Nanobody variants against an HPt domain-containing protein

The target was an HPt domain-containing protein from Rhodospirillales.

Target sequence: MDRDVSAIEAQIQAKLRDSFLASAQERLDLSINAFEEFVAERGEDALDAVARANHDLKGMGDSFGFPSITLIAMRIEEVLKSSPAGEPGPAQGLRECFQLMNSILAEGTDPGVEATAQQLG

Starting nanobody: QVQLQESGGGLVQPGGSLRLSCAASGFTVSDYVMGWFRQAPGKEREFVAASMSKYGIINYADSVKGRFTISTDNAKNTVYLQMNSLNSGDTAVYYCAALPLEALSGDISLSDFYWGQGTQVTVSS

The two are predicted to dock like this:
């Protein structure tokens, strides 16, 4: 008895989605750690690591049906470009972005671009 | 025009190895999910491996994990499947498949994949 084509499709979907969530979490964790190292030591290597991980998250969000992750990554990119590093205002803004991204990945569902935009202000 | 051409199949003894190649044209492999599927006679097509080389994301079916390795050569626009420690359960037609990354934002259908013609792998004592 052949299995339903939709059953194999669901299996592939789940595997790819789980791989995305794991990879995105890894990049977010790297970003958080690197940013706090930058704040503490002002190393430019740490800030470059945040930028690289965030660049990947921006592309990954759209590709995997998490446009809110892409939106948050765009805000992070904007703050990194416009901020001399580590000032309290921009740093708090980045931490809020990281927290929101973390909550979306932990939930495993995208709350929608409009809701996310409201949270980002 | 999107095309996928598999090669490298053949007859191999149990415990042996084969390397499958999938040459892609009409698209850039790094913009796609590149995958391998297989279908044994009388059985349903099953997932083997997938690679999203743009993001460094790789997946394997449990039955091949540790024995098979998917890889890409972006300069040659080619995807490979290195198959080691082959056994009779690996006998199948192996298909290369490609799905645009943007399709991941919705429900995935096998009809959304581009498929190669397949290459036969036979593991026989």
């Amino acid at each position: 008895m052949d299995r339903d084509v939709s059953a194999i499709e669901a299996q592939i979907q789940a595997k790819l989605r789980d791989s995305f969530l794991a990879s995105a979490q890894e990049r977010l964790d790297l970003s958080i750690n690197a940013f706090e190292e930058f704040v503490a030591e002002r190393g430019e290597d740490a800030l470059d690591a945040v930028a690289r991980a965030n660049h990947d998250l921006k592309g990954m969000g759209d590709s995997f049906g998490f446009p809110s992750i892409t939106l948050i990554a765009m805000r992070i990119e904007e703050v990194l470009k416009s901020s001399p590093a580590g000032e309290p205002g921009p740093a708090q803004g980045l931490r809020e972005c990281f927290q929101l991204m973390n909550s979306i990945l932990a939930e495993g569902t995208d709350p929608g671009v409009e809701a996310t935009a409201q949270q980002l202000g | 025009q999107v095309q996928l051409q598999e090669s490298g199949g053949g007859l191999v003894q149990p415990g042996g190895s084969l390397r499958l190649s999938c040459a892609a044209s009409g698209f850039t492999v790094s913009d796609y999910v590149m995958g391998w599927f297989r279908q044994a006679p009388g059985k349903e097509r099953e997932f083997v491996a997938a690679s999203m080389s743009k993001y460094g994301i790789i997946n394997y079916a449990d039955s091949v994990k540790g024995r098979f390795t998917i890889s890409t050569d972006n300069a040659k626009n080619t995807v490979y499947l290195q198959m080691n420690s082959l056994n009779s359960g690996d006998t199948a037609v192996y298909y290369c498949a490609a799905l645009p990354l943007e399709a991941l934002s919705g429900d995935i259908s096998l009809s959304d994949f581009y498929w190669g013609q397949g290459t036969q792998v036979t593991v026989s004592s």

All structures and binding outcomes here were computed, not measured.

The first variant changed the binder's Y to S at position 55 (CDR2) and S to R at position 105 (CDR3). Its predicted hold was far looser. Y55 had lain against target G59, M60 and F64 and hydrogen-bonded to S63, while S105 had bonded to target S63 backbone to backbone. The variant could not be placed reliably, so the missing ring was only a suspected cause. The starting nanobody remained the working design.

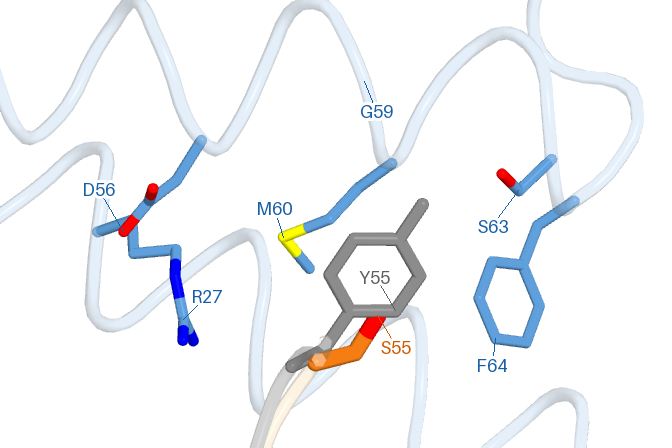
Y to S at position 55, with the old side chain gray, the new one orange, and target R27, G59, M60, S63 and F64 blue. Here and below, any dashes link polar atoms that lie close in one sampled model; some don't hold up in repeat predictions, and the text doesn't count them.

Given Y to W at position 55 and S to G at position 105, binding was expected to improve. W55 kept a backbone hydrogen bond to target R27 and spread across D56, G59, M60, S63 and F64. G105 preserved the backbone bond to target S63. The larger ring probably covered the flat helical surface around target G59 better, although neither replacement was tried alone. This became the working design.

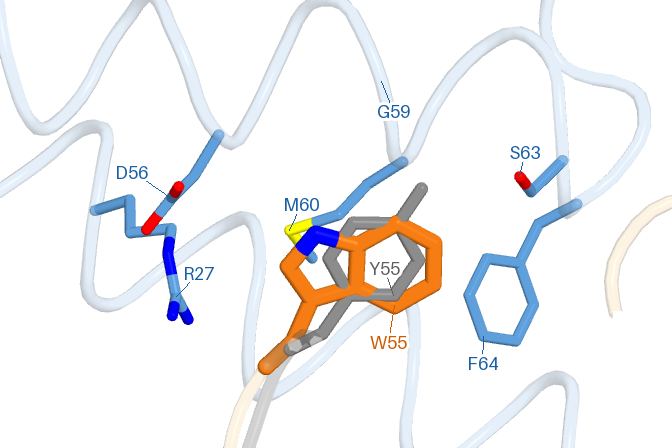
Y to W at position 55, beside target D56, G59, M60, S63 and F64.

Where I to V at position 57 (CDR2) and D to S at position 107 (CDR3) were made, predicted affinity slipped. I57 had reached target S19, S23 and F64, whereas the shorter valine reached only S19. Position 107 grazed target Q13 either way. Reduced packing was a plausible cause, as was binder E44 approaching the similarly charged target D4. Both replacements were dropped.

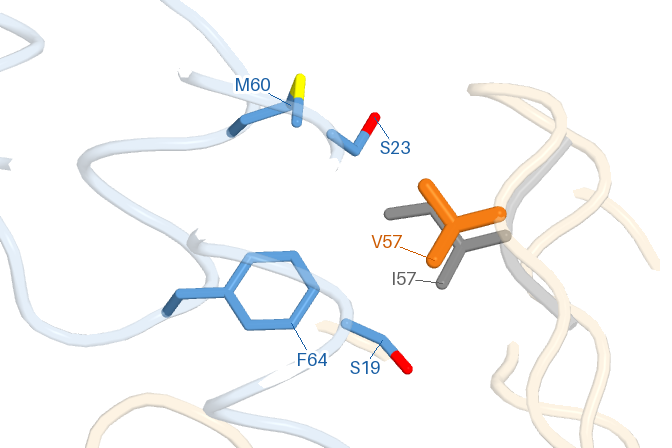
I to V at position 57, with target S19, S23 and F64.

For G to N at position 105 and I to P at position 108, both in CDR3, computed affinity was flagged down. N105 retained the backbone bond to target S63. Proline, which has no backbone NH, still touched target Q13 but lost isoleucine's hydrogen bond to it. Bonds from binder G106 to target Q13 and binder S109 to target E9 also vanished, suggesting a distorted loop. The working design stood.

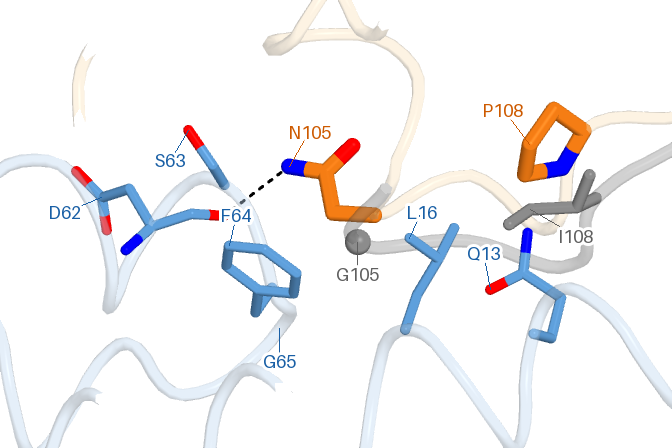
G to N at position 105 and I to P at position 108, near target Q13 and S63.

Replacing W with Y at position 55 and L with Y at position 101 (CDR3) compromised predicted affinity. Y55 kept target R27, G59 and M60 but gave up packing against D56, S63 and F64. Position 101 only brushed target S63 before and after, so the smaller footprint at 55 seemed the likelier cause. Neither was kept.

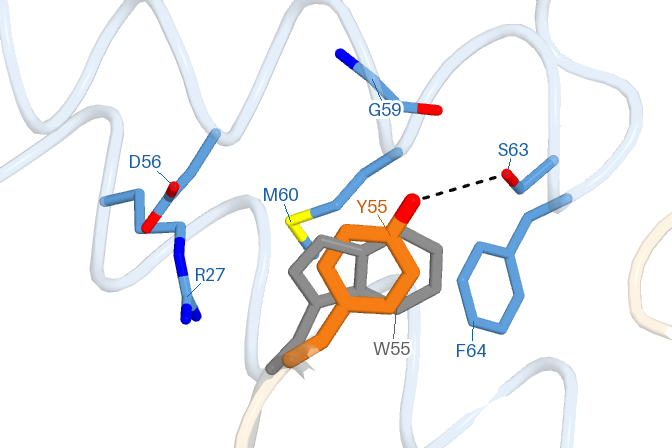
W to Y at position 55, with target D56, G59, M60, S63 and F64.

The next change was W to F at position 55 with L to M at position 101. The modelled hold was looser. F55 no longer reached target D56, although M101 settled against target S63 and F64. The binder shifted, gaining CDR3 backbone bonds while its I57 and N59 lost packing against target S19 and K15, respectively. That rearrangement made the cause hard to assign, and the variant was set aside.

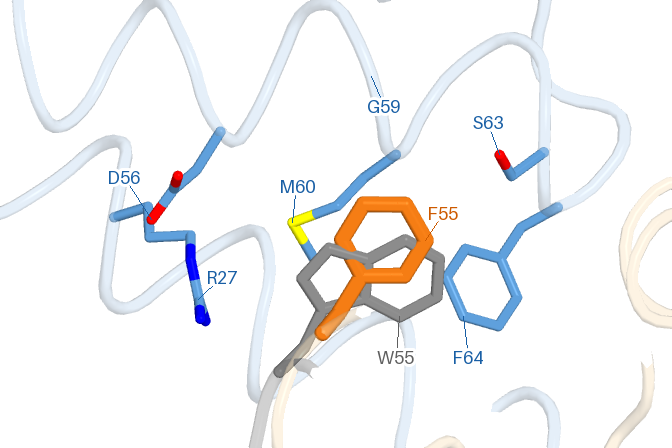
W to F at position 55, with target D56, G59, M60 and F64.

Given L to T at position 104 and I to R at position 108, both in CDR3, expected binding was diminished. T104 traded hydrophobic contact with target F64 for a hydrogen bond to the S63 backbone. R108 lost target Q13 and found no stable partner, and neighbouring loop bonds to target Q13 and E9 disappeared. These sites appeared to suit nonpolar side chains. The working design was unchanged.

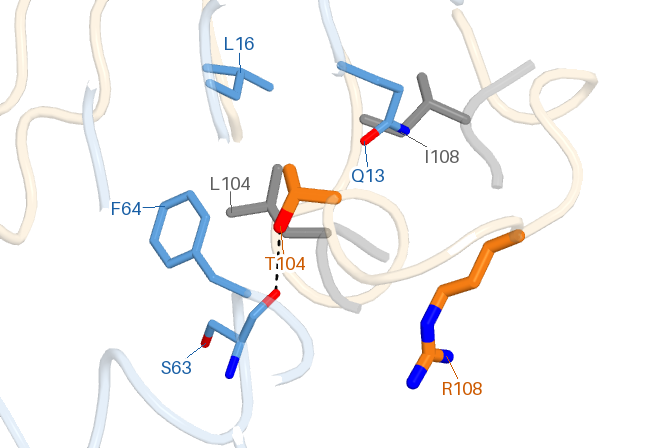
L to T at position 104 and I to R at position 108, near target Q13, S63 and F64.

With W to F at position 55 and D to E at position 107, predicted affinity fell. F55 again missed target D56, and the longer E107 merely skimmed target Q13 and R17. Binder L101 gained contact with target F64 while binder I57 lost it. Neither replacement was carried forward.

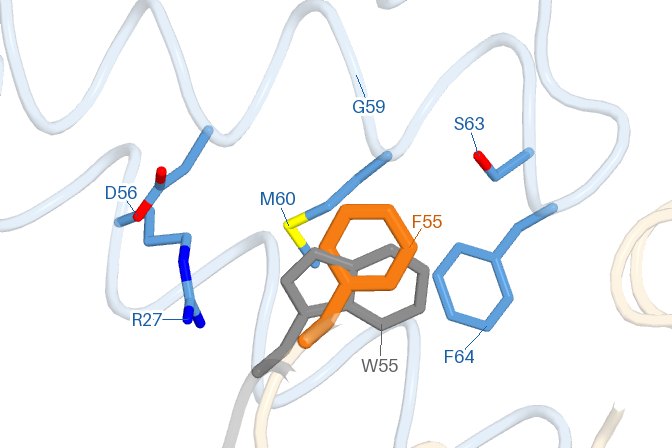
W to F at position 55, beside target R27, D56, S63 and F64.

For W to F at position 55 and I to T at position 58 (CDR2), the computed affinity flag pointed down. Position 58 remained marginal beside target S19. F55 lacked the contact with target D56, and binder G105 and I108 lost backbone bonds to target S63 and Q13. Phenylalanine had now fared worse alongside different partners, which suggested that tryptophan's size mattered. The working design stayed.

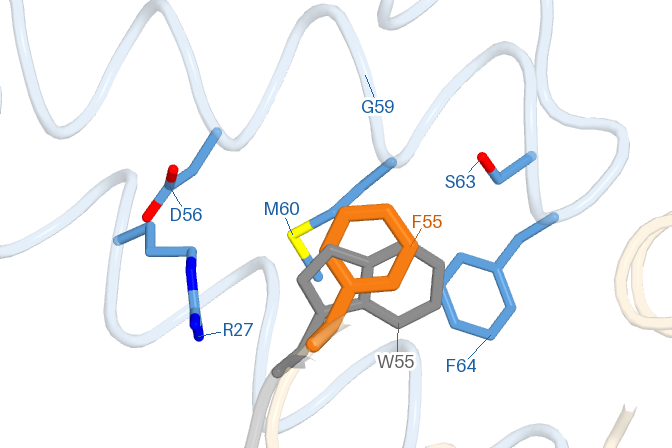
W to F at position 55, among target D56, G59, M60 and S63.

The replacements I to H at position 57 and I to S at position 108 severely compromised predicted affinity. The isoleucines had rested against target S19, S23 and F64, and against target Q13, respectively. No trustworthy binding arrangement emerged, so the loss of nonpolar bulk remained a guess at the reason. Both were discarded.

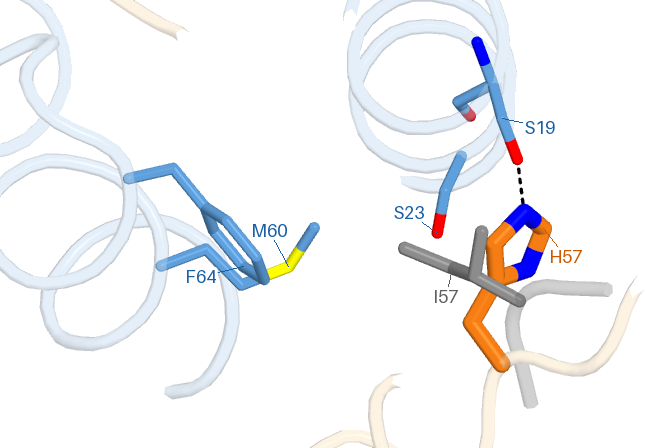
I to H at position 57, with target S19, S23 and F64.

Another variant changed E to K at position 102 (CDR3) and I to F at position 108. The predicted hold was tighter. E102 had hardly met target S63, whereas K102 hydrogen-bonded to the backbones of target D62 and S63. F108 kept the interactions with target Q13 and added L16. A positive charge near acidic D62 and a broader hydrophobic side chain could both have helped. Binder W55 gained a hydrogen bond to target S63, though its backbone bond to R27 was among those lost. This became the working design.

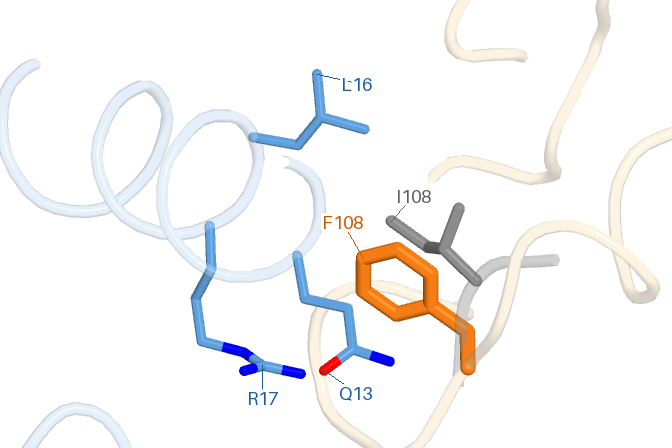
I to F at position 108, with target Q13, L16 and R17.

Given I to F at position 57 and L to I at position 110 (CDR3), binding was expected to weaken. F57 added target F20 to the existing contacts, but I110 scarcely reached target E9, where leucine had fitted against E9 and I12. The loss at 110 may have outweighed any gain, or the ring may have fitted poorly at 57. Neither was retained.

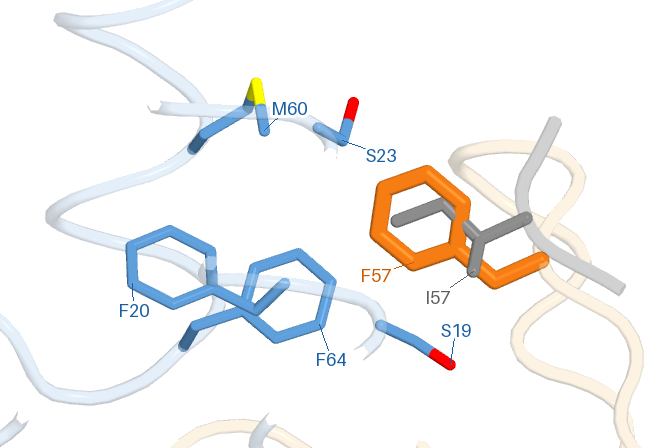
I to F at position 57, with target S19, F20, S23 and F64.

Where G to A at position 106 and S to A at position 109 were made in CDR3, modelled affinity slipped. A106 lost glycine's backbone bond to target R17, while position 109 stayed peripheral near target E9. Other contacts were both gained and lost. Glycine may have allowed a backbone shape that alanine disfavored. The working design stood.

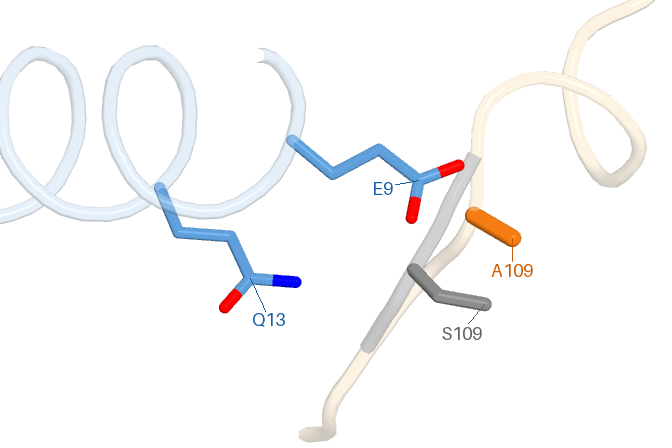
S to A at position 109, with target E9 and Q13.

For D to N at position 107 and L to Y at position 110, computed affinity was flagged up. In the working design D107 had sat near target D2, and neutral N107 removed that likely repulsion while only brushing target Q13 and R17. Y110 stayed against target E9 and gained a backbone bond to it, but lost I12. Either replacement could have been responsible, and both entered the working design.

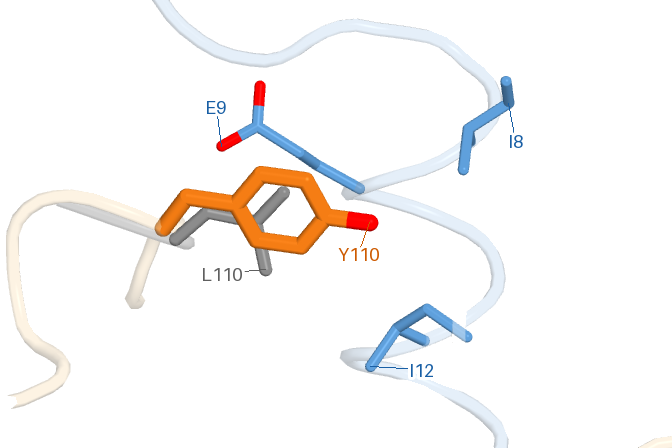
L to Y at position 110, with target I8, E9 and I12.

The replacements L to N at position 101 and Y to K at position 110 lowered predicted affinity. N101 kept leucine's contact with target F64 but lost S63. K110 preserved the interactions with target E9 and added V5, yet formed no salt bridge. Packing losses elsewhere, including binder F108 against target L16, may have explained the decline. The variant was dropped.

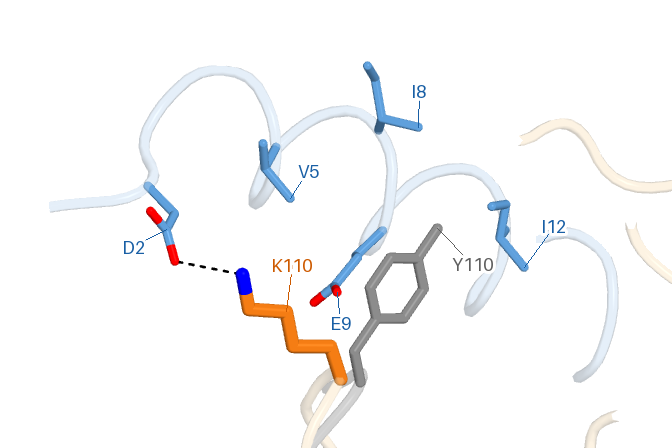
Y to K at position 110, with target V5, E9 and I12.

I to V at position 57 was then paired with F to M at position 108. The predicted hold was far looser. V57 kept target S19 but lost S23, and M108 made no lasting contact where phenylalanine had engaged target Q13 and L16. Binder Y110 also lost its backbone bond to target E9. New contacts from binder F113 and W115 to that glutamate apparently did not compensate, and neither replacement was kept.

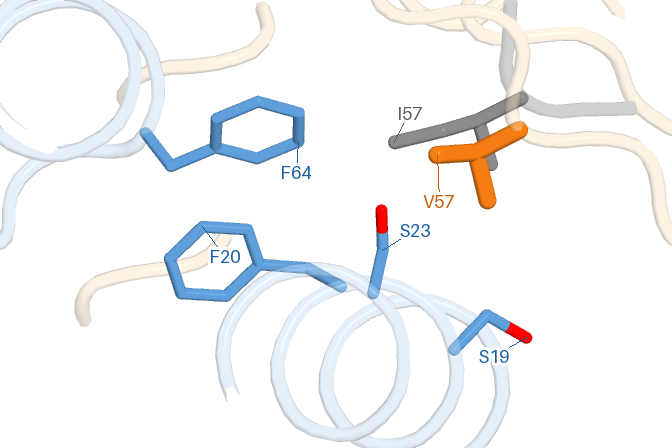
I to V at position 57, beside target S19, F20 and S23.

The best design overall carried Y to W at position 55, E to K at 102, S to G at 105, D to N at 107, I to F at 108 and L to Y at 110. It was predicted to bind far better than the start, with a confidently modelled interface.

Final nanobody: QVQLQESGGGLVQPGGSLRLSCAASGFTVSDYVMGWFRQAPGKEREFVAASMSKWGIINYADSVKGRFTISTDNAKNTVYLQMNSLNSGDTAVYYCAALPLKALGGNFSYSDFYWGQGTQVTVSS

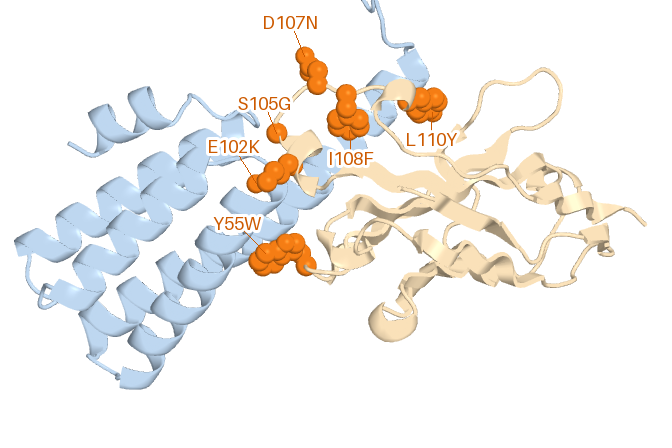
The final complex, with the target pale blue, the binder pale orange and the side chains that differ from the start as orange spheres.

The predictions favored broad nonpolar coverage of the target's helices. In CDR2, that meant tryptophan at 55 over target D56, G59, M60, S63 and F64, and isoleucine at 57 against target S19 and S23. In CDR3, it meant leucines at 101 and 104 beside target F64, and phenylalanine at 108 against target Q13 and L16. Lysine at 102, which formed a salt bridge with target D62 in the final model, and a neutral residue at 107 suited the nearby acidic groups. Binder G105, G106 and Y110 supplied backbone bonds to target F64, R17 and E9, respectively.

Because replacements came in pairs, these individual preferences remained inferences. The predictions disfavored variants with smaller side chains at 55, substitutes for isoleucine at 57, polar residues at 101 or 104, alanine at 106, and proline, arginine, serine or methionine at 108.